# Substitutions in a nanobody designed against a bacterial JmjC domain-containing protein

The target was a JmjC domain-containing protein from Bacteria.

Target sequence: MKKNKEYLYKFVSPIQISDLELNIDSLIEFCYEMKQKNQAGVKLTNMGGWHSDNILNETHTEFVKLKNKIEENANAFHNQMQLKKTLKQKLSNIWININPKGGSNDFHDHPGACFSGAFYLKGEAPIVFQHPYKDITTYFWKESIIEKWNSANSGQWKYKPEPNVLLLFPGWLEHKVLMNSEETDRISISFNTTI

Starting nanobody, numbered sequentially along the chain: QVQLQESGGGLVQAGGSLRLSCAASGNVDGRYAMGWYRQAPGKEREFVAGINGPRPNYADSVKGRFTISRDNAKNTVYLQMNSLKPEDTAVYYCAAFDKWVRQTYWGQGTQVTVSS

This is the structural model for those sequences.
């Protein structure tokens, strides 16, 4: 029998979190090797950092392990969401981000991606996810009436990842990276999958 | 794949000005971030200026002297270079970063030479 009162939370923004147990030092070294080969990097879309072009074809041993784990986890997410079993998630692009002190990224999503995500190697700066309907919810539930923030009334959710953590989320979910306030670099590997 | 063609390079006296143009072979609206890099002989290619949507971004060495702009109707990006210095001498490359496939495409480059 149902309880006297029940609350259902529908239309969720699903996020998968996993620990891959990869060799972090090896991947950090790989990231700096890639930066050394192309020190200019892509600076057209970021605020004060460095990122690579798509490196999907790179064959570094630990990076290949990462790519395989990403696809494995993306397909687990695919199945959890009950997407068609005859379709499989495949990496379409993958790139390195190295953000020194002061580096950040604005809110964005990934058009054309089924899933997007990031694998964290080093650093403290959180990722921030934005509520898909924030303009609607904040119009009716303005901050002035909120007693305590929770998952039902918040327009954003902040997450501070640890090294070896893989995040996967829908390509339609807007997110940004907060400014790196640490003297050491923030290093992550971002990616998109498609069917 | 977008094709990029630079023009407007040449020889100029220190303190002078040049305007570079980069014509794109297709619609380079919100999907692409556009910009300029340069490479002096014996040096690595370096970022000069970029424009992502309405937002310009500049390398510290050119702030206040160079201005990037975009004419979407003409699919063209411009780099206005004022107060030129001998150290600005380089081949200037137009760049388009495809934000969907995460790949940079390059023009052939145009030579800028600043004499003292």
């Amino acid at each position: 029998m149902k309880k006297n009162k029940e609350y259902l939370y529908k239309f969720v923004s699903p996020i998968q979190i996993s620990d891959l147990e990869l060799n972090i030092d090896s991947l950090i070294e790989f990231c700096y090797e890639m930066k050394q080969k192309n020190q200019a990097g892509v600076k057209l879309t970021n605020m004060g950092g460095w990122h690579s072009d798509n490196i999907l074809n790179e064959t570094h041993t630990e990076f290949v392990k990462l790519k395989n784990k990403i696809e494995e986890n993306a397909n687990a997410f695919h199945n959890q969401m009950q997407l068609k079993k005859t379709l499989k998630q495949k990496l379409s692009n993958i790139w390195i981000n190295i953000n020194p002190k002061g580096g950040s990224n604005d809110f964005h999503d990934h058009p054309g991606a089924c899933f997007s995500g990031a694998f964290y190697l080093k650093g403290e700066a959180p990722i921030v996810f934005q509520h898909p309907y924030k303009d609607i919810t904040t119009y009716f539930w303005k901050e002035s009436i909120i007693e305590k923030w929770n998952s039902a009334n918040s327009g954003q959710w902040k997450y501070k990842p640890e090294p070896n953590v893989l995040l996967l989320f829908p390509g339609w979910l807007e997110h940004k990276v907060l400014m790196n306030s640490e003297e050491t670099d923030r290093i992550s590997i971002s990616f998109n999958t498609t069917i | 794949q977008v094709q990029l063609q630079e023009s407007g390079g040449g020889l100029v006296q220190a303190g002078g000005s040049l305007r570079l143009s980069c014509a794109a072979s297709g619609n380079v609206d919100g999907r692409y971030a556009m910009g300029w890099y340069r490479q002096a002989p014996g040096k690595e290619r370096e970022f000069v200026a970029g424009i992502n949507g309405p937002r310009p971004n500049y390398a510290d060495s050119v702030k206040g002297r160079f201005t990037i702009s975009r004419d979407n109707a003409k699919n063209t990006v411009y780099l206005q270079m004022n107060s030129l210095k001998p150290e600005d001498t380089a081949v200037y490359y137009c760049a388009a970063f495809d934000k969907w496939v995460r790949q940079t495409y390059w023009g052939q480059g145009t030579q800028v030479t600043v004499s003292s």

All structures and binding outcomes reported here were computed, and none was measured.

## 1. A33→V/M34→F

This candidate was predicted to bind much more weakly than the starting design, which remained the incumbent, the best design so far. In CDR1, A33 had packed against target L44, while M34 only grazed it. The candidate could not be placed reliably on the target. Both side chains grew, so crowding was a possible cause, but their effects could not be separated.

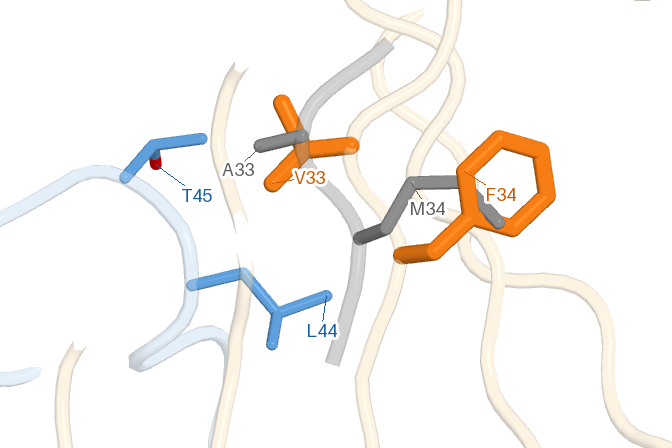
A33→V/M34→F near target L44 and T45, with old side chains in gray, new ones in orange and target residues in blue. Only one of the repeated predictions is pictured each time, with dashes for its possible hydrogen bonds; the discussion ignores those that don't recur across predictions.

## 2. F97→M/R102→Y

The model predicted that these CDR3 substitutions would destabilize the complex. F97 had rested on target V42, L44, T45 and H51. R102 had packed against target N93 and W95 and shared a backbone-to-backbone hydrogen bond with target N54. No dependable binding geometry emerged once both were replaced, and either change could have been responsible.

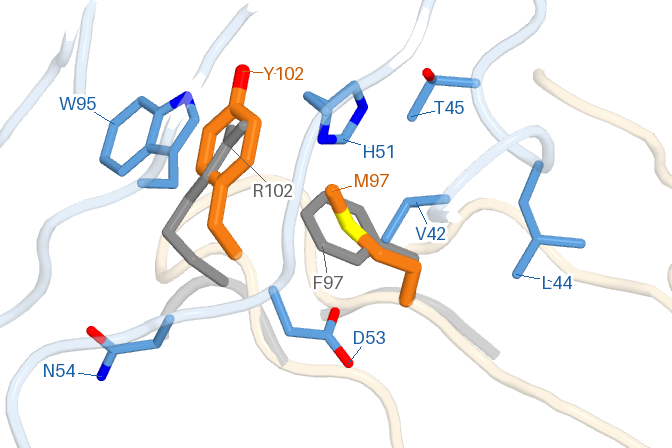
F97→M/R102→Y with target V42, L44, T45, H51, D53, N54 and W95.

## 3. A33→I

A33→I alone was predicted to be deleterious. Alanine's methyl group had touched target L44, whereas the isoleucine candidate had no well-defined placement. A larger hydrophobic residue might seem a natural partner for leucine, but this result and candidate 1 suggested that there was little room for a branched side chain.

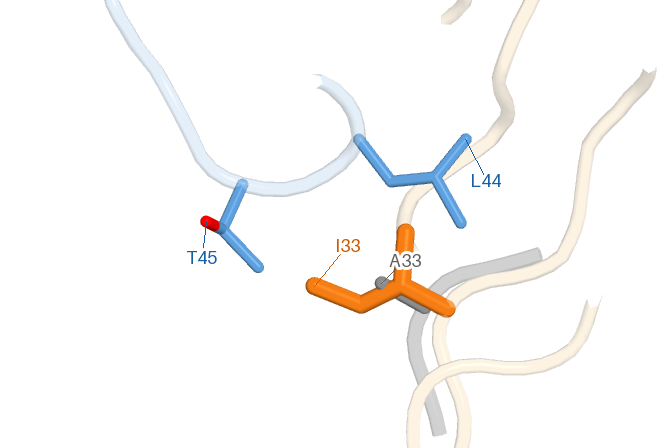
A33→I beside target L44 and T45.

## 4. F97→M/V101→L

By the model, this candidate was far less likely to bind. It removed the ring that covered target V42, L44, T45 and H51 and enlarged V101, which lay only loosely against target N54 and N93. Its position on the target was unresolved. Both candidates carrying M97 had fared poorly, hinting that a flexible chain replaced the flat ring badly, although neither isolated that substitution.

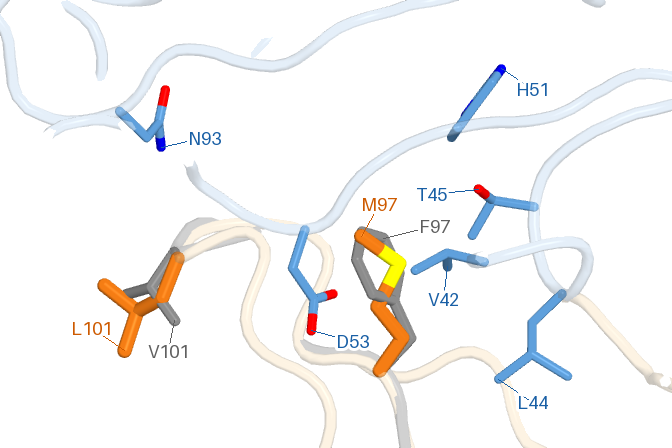
F97→M/V101→L with target V42, L44, T45, H51, D53 and N93.

## 5. R102→W

R102→W was predicted to bind more tightly and became the incumbent. Tryptophan preserved arginine's packing on target N93 and W95 and its backbone bond with target N54. It added packing on target H51 and D53 and a hydrogen bond to the backbone of target S52. The indole probably suited this site because it combines a broad, rigid face with an NH donor.

Elsewhere, binder N52 gained a hydrogen bond to the backbone of target T45, and binder N57 settled against target N46. Binder Y37 lost its packing on target A40, K99 its packing on target T45, and Q103 its hydrogen bond to target D53.

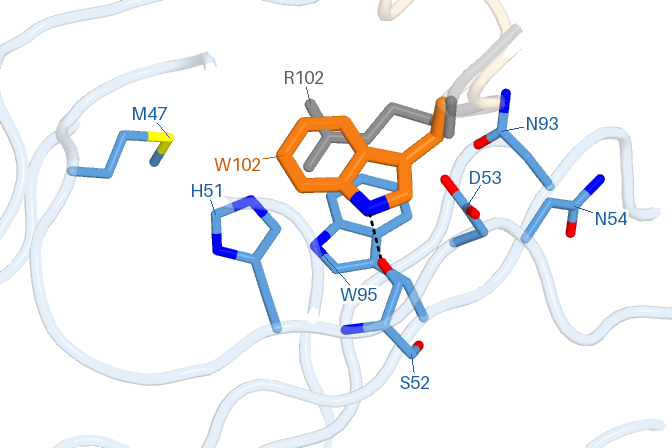
R102→W among target M47, H51, S52, D53, N54, N93 and W95.

## 6. G35→L/F97→I

This pair was predicted to destabilize the complex severely, and no credible bound arrangement was found. G35 in CDR1 had skimmed target L44, and F97 in the incumbent covered target V42, L44 and T45. Leucine may have crowded a spot where glycine had no side chain, or isoleucine may have failed to reproduce the ring's packing.

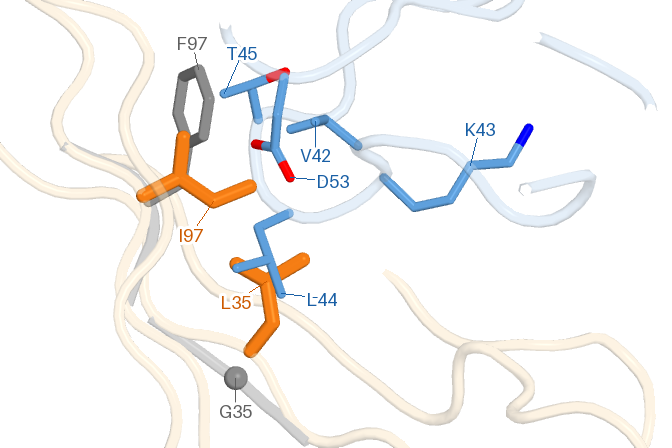
G35→L/F97→I laid onto the earlier design's pose, with target V42, K43, L44, T45 and D53.

## 7. G50→N/P56→D

Much weaker binding was predicted for these CDR2 substitutions. G50 had made only glancing contact with target L44, as had P56 with target N46, and the candidate could not be positioned with confidence. Those slight contacts did not explain so large a loss. Glycine and proline both have unusual backbone preferences, so the loop's shape may have changed.

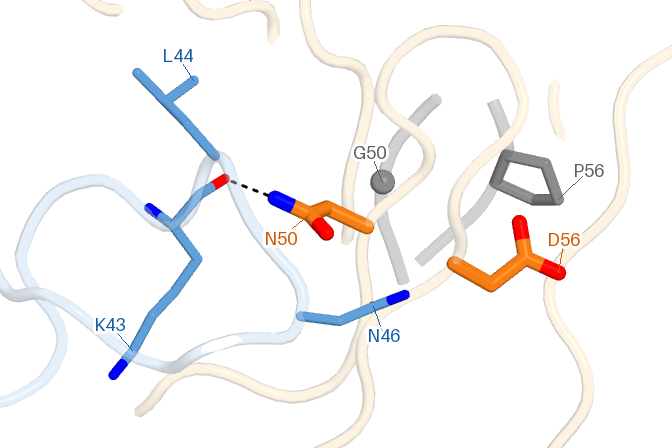
G50→N/P56→D near target K43, L44 and N46.

## 8. M34→I/R55→Y

The pair was predicted to be neutral and was not retained. I34, like methionine, scarcely reached target L44. R55 in CDR2 had formed a salt bridge with target D106 in the starting design, but in the incumbent it only brushed that residue and target N46. Y55 made no lasting contact, while binder Y37 regained target A40. Both substituted side chains appeared peripheral.

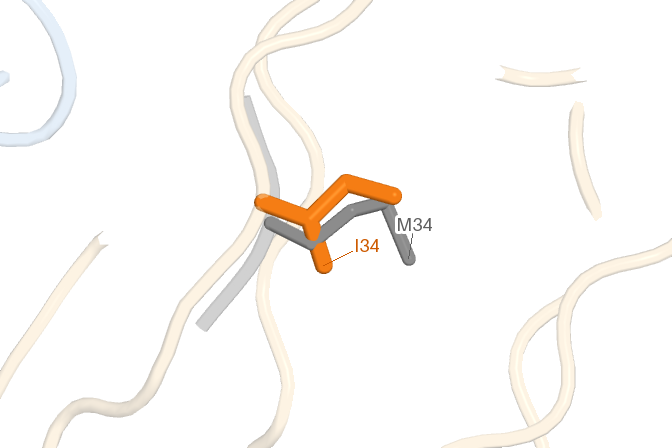
M34→I, with no target residue close enough to be drawn.

## 9. D29→G/N52→D

By the model, this candidate was more likely to bind, and it became the incumbent. Position 29 in CDR1 made no persistent target contact before or after. In CDR2, D52 kept asparagine's packing on target T45 but lost the hydrogen bond to its backbone, consistent with a carboxylate lacking the amide's donor. Binder Y37 and K99 recovered their packing on target A40 and T45, respectively. The local contacts did not explain the gain, and neither substitution could be credited alone.

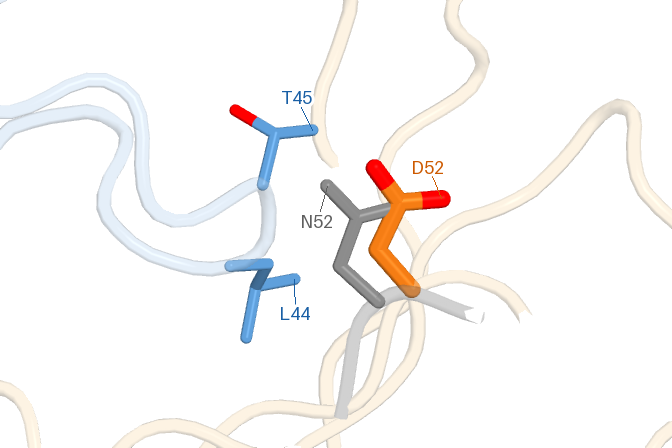
Binder N52→D beside target L44 and T45.

## 10. F97→P

F97→P was predicted to be strongly deleterious. The phenyl ring had spanned target V42, L44 and T45, and with proline the model found no convincing complex. This single substitution showed that the prediction was sensitive to position 97 itself. Proline offers less surface and also constrains the backbone, so both lost packing and a distorted CDR3 were plausible causes.

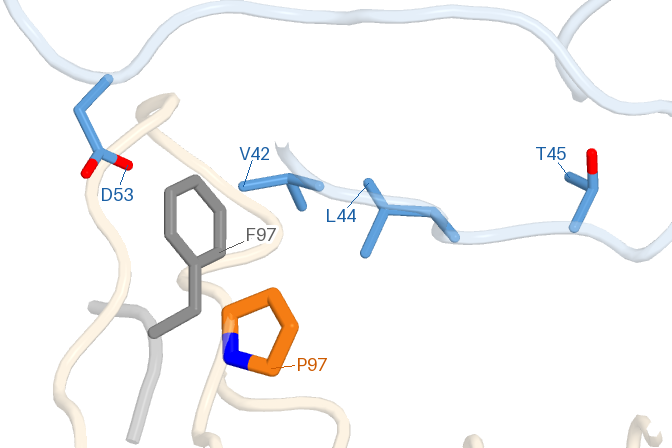
F97→P with target V42, L44, T45 and D53.

## 11. W100→M

Predicted binding was essentially unchanged by W100→M, and the incumbent kept its tryptophan. Both residues packed against target P111 and hydrogen-bonded to target N93 through their own backbone. That bond needs no particular side chain, and methionine apparently supplied enough nonpolar surface for the proline. An aromatic ring therefore seemed dispensable at this CDR3 position.

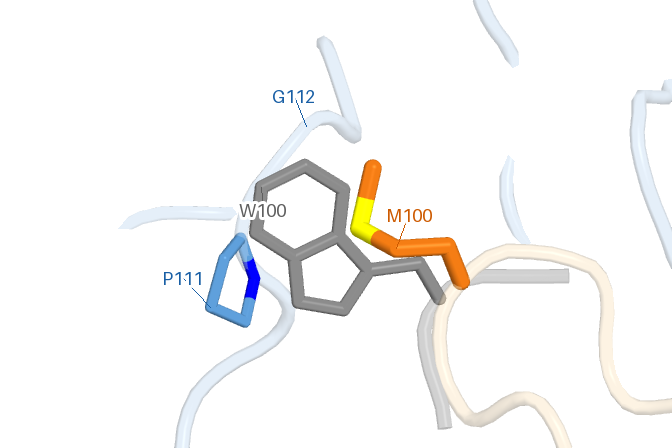
W100→M beside target P111 and G112.

## 12. N57→S

The N57→S candidate was predicted to bind more weakly. Asparagine in CDR2 had packed against target N46, whereas serine made only marginal contact with target K43 and N46. Binder Y37 also lost its packing on target A40, and Q103 its packing on target D53. Serine, though polar too, was probably too short to support this edge of the interface.

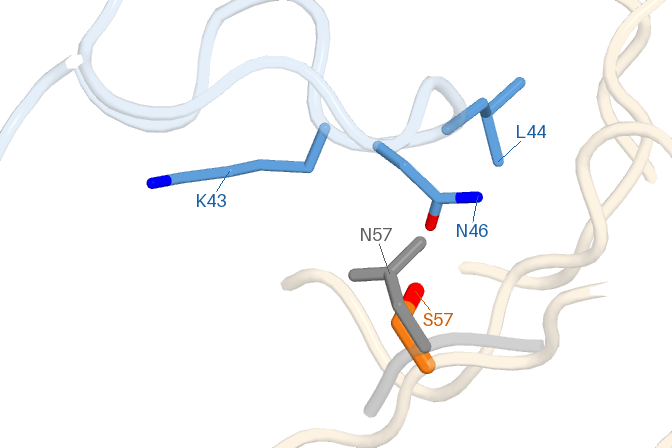
N57→S near target K43, L44 and N46.

## 13. V101→E/W102→H

These substitutions were together predicted to be neutral and were not carried forward. E101 retained valine's backbone hydrogen bond to target N93. In the incumbent, W102 packed on target M47, D53, N93 and W95. H102 kept D53 and W95, gave up M47 and N93, and added packing on target H51 and a hydrogen bond to W95. The bonds to the backbones of target S52 and N54 both survived. Histidine shares tryptophan's ring NH, which may explain the tolerance, although offsetting effects of the two substitutions could not be excluded.

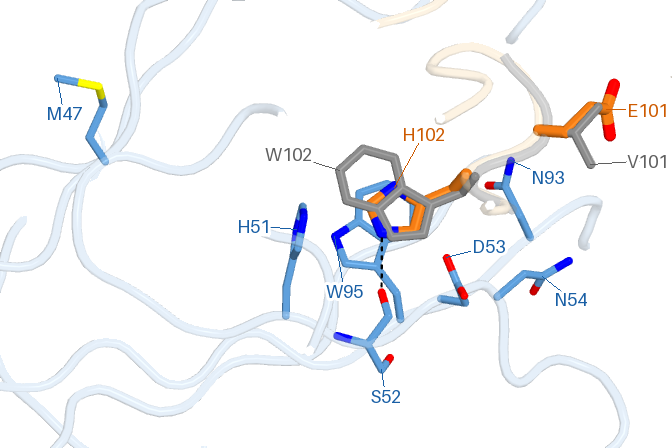
V101→E/W102→H with target M47, H51, S52, D53, N54, N93 and W95.

## 14. F97→R

With F97→R, the nanobody was far less likely to bind, by the model. Phenylalanine's packing on target V42, L44 and T45 gave way to an uncertain placement. A flexible, charged side chain was probably ill suited to this largely nonpolar patch. Since hydrophobic replacements had also fared poorly, alone or in pairs, the ring's shape likely mattered as well.

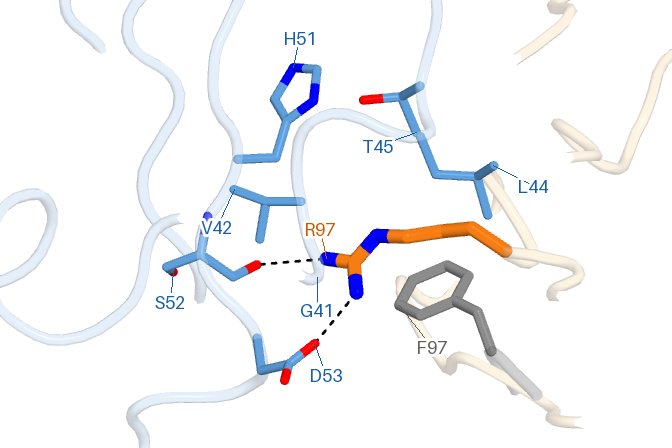
F97→R with target G41, V42, L44, T45, H51, S52 and D53.

## 15. A33→E/W102→F

The model predicted a large destabilization for this pair and gave no trustworthy bound structure. A33 had fitted against target L44 and T45, where glutamate would introduce both bulk and charge. Phenylalanine kept position 102 aromatic but lacked a donor for the bond that W102 made to the backbone of target S52. Either change could have contributed.

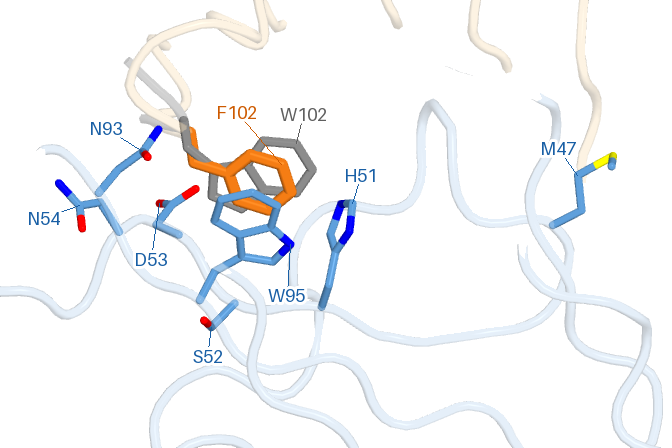
W102→F among target M47, H51, S52, D53, N54, N93 and W95.

## 16. W102→I

On its own, W102→I was predicted to be deleterious. Isoleucine packed on target D53, N54, N93 and W95 and kept the backbone bond with N54, but lost the packing on target M47 and the hydrogen bond to target S52. Binder F97 exchanged target L44 for H51, and V101 lost its backbone bond to target N93. Hydrophobic bulk alone apparently could not replace a flat ring bearing a donor.

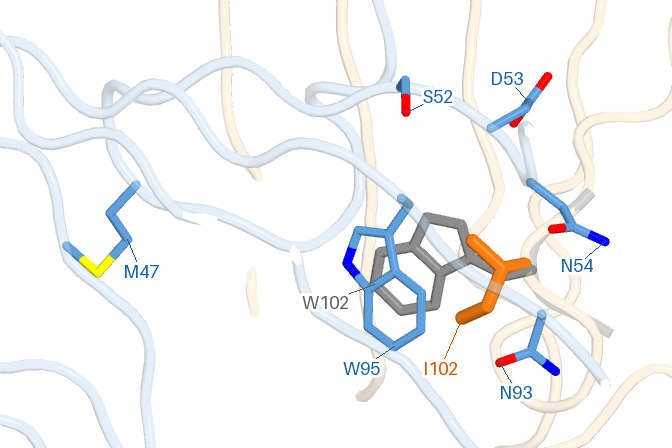
W102→I with target M47, S52, D53, N54, N93 and W95.

## 17. M34→D/W102→I

This candidate was predicted to bind more weakly than the incumbent. D34, like methionine, hardly touched target L44, and I102 again lost target M47 and S52. Binder R55 gained a salt bridge with target D106, F97 reached target H51, and Q103 traded packing on target D53 for a hydrogen bond. Meanwhile, binder D52 lost target T45 and V101 lost its bond to target N93. The outcome resembled that of W102→I alone, suggesting that this substitution drove it and that the new polar contacts did not compensate.

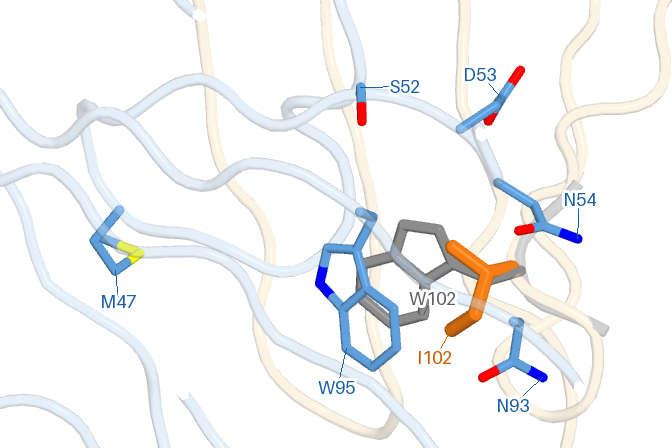
W102→I from the double substitution, with target M47, S52, D53, N54, N93 and W95.

## 18. P54→D/V101→A

The pair was predicted to be beneficial and became the incumbent. Binder position 54 in CDR2 had no sustained target contact as either proline or aspartate. A101 kept valine's backbone hydrogen bond to target N93, while binder Q103 lost its packing on target D53. The contacts did not account for the gain. A change in loop conformation was possible, but neither substitution was tested alone.

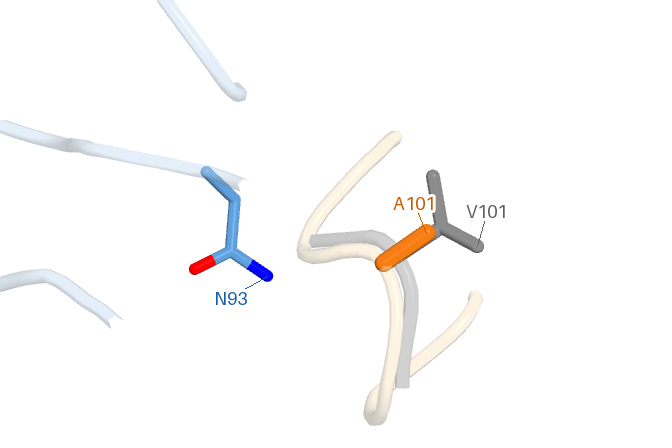
V101→A beside target N93.

## Final design and the target's preferences

Candidate 18 was the best overall, carrying D29→G/N52→D/P54→D/V101→A/R102→W. It was predicted to bind much more tightly than the starting design, with moderate confidence in the modelled interface.

Final sequence: QVQLQESGGGLVQAGGSLRLSCAASGNVGGRYAMGWYRQAPGKEREFVAGIDGDRPNYADSVKGRFTISRDNAKNTVYLQMNSLKPEDTAVYYCAAFDKWAWQTYWGQGTQVTVSS

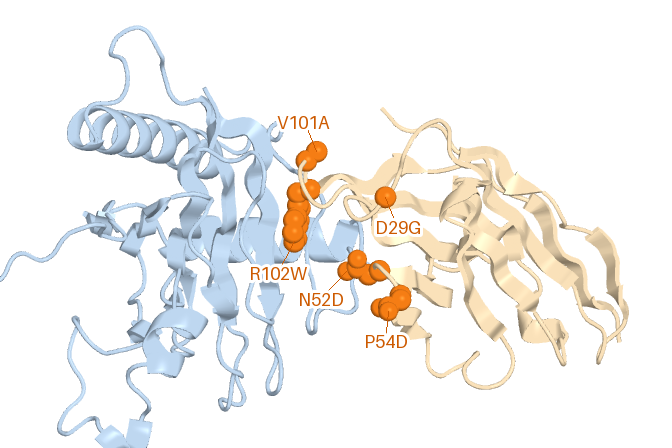
The final complex, with the target in pale blue, the binder in pale orange and side chains that differ from the start as orange spheres.

The predictions favored close packing around the target loop from A40 to N46. Phenylalanine at binder position 97 covered target V42, L44 and T45, and a small alanine at 33 fitted beside L44 and T45. Asparagine at 57 packed on target N46 and, in the final design, hydrogen-bonded to the backbone of K43. Framework Y37 and F47 also contacted target L44, with Y37 bonding to the backbones of target G41 and K43, but neither was varied.

At binder position 102, the predictions favored a flat ring with an NH donor, able to rest on target D53 and W95 and bond to the backbone of target S52. Tryptophan gave the only gain traced to a single substitution, and histidine was tolerated alongside E101. Positions 100 and 101 bonded to target N93 through their backbones and accepted some side-chain variety, while the unvaried T104 hydrogen-bonded to target D53. G29, D52, D54 and A101 were favored only in pairs, for reasons that remained unclear.

The predictions argued against replacing F97, enlarging A33, shortening N57 or placing an aliphatic residue such as isoleucine at 102. With less certainty, because the evidence came from paired substitutions, they also favored keeping G35, G50 and P56.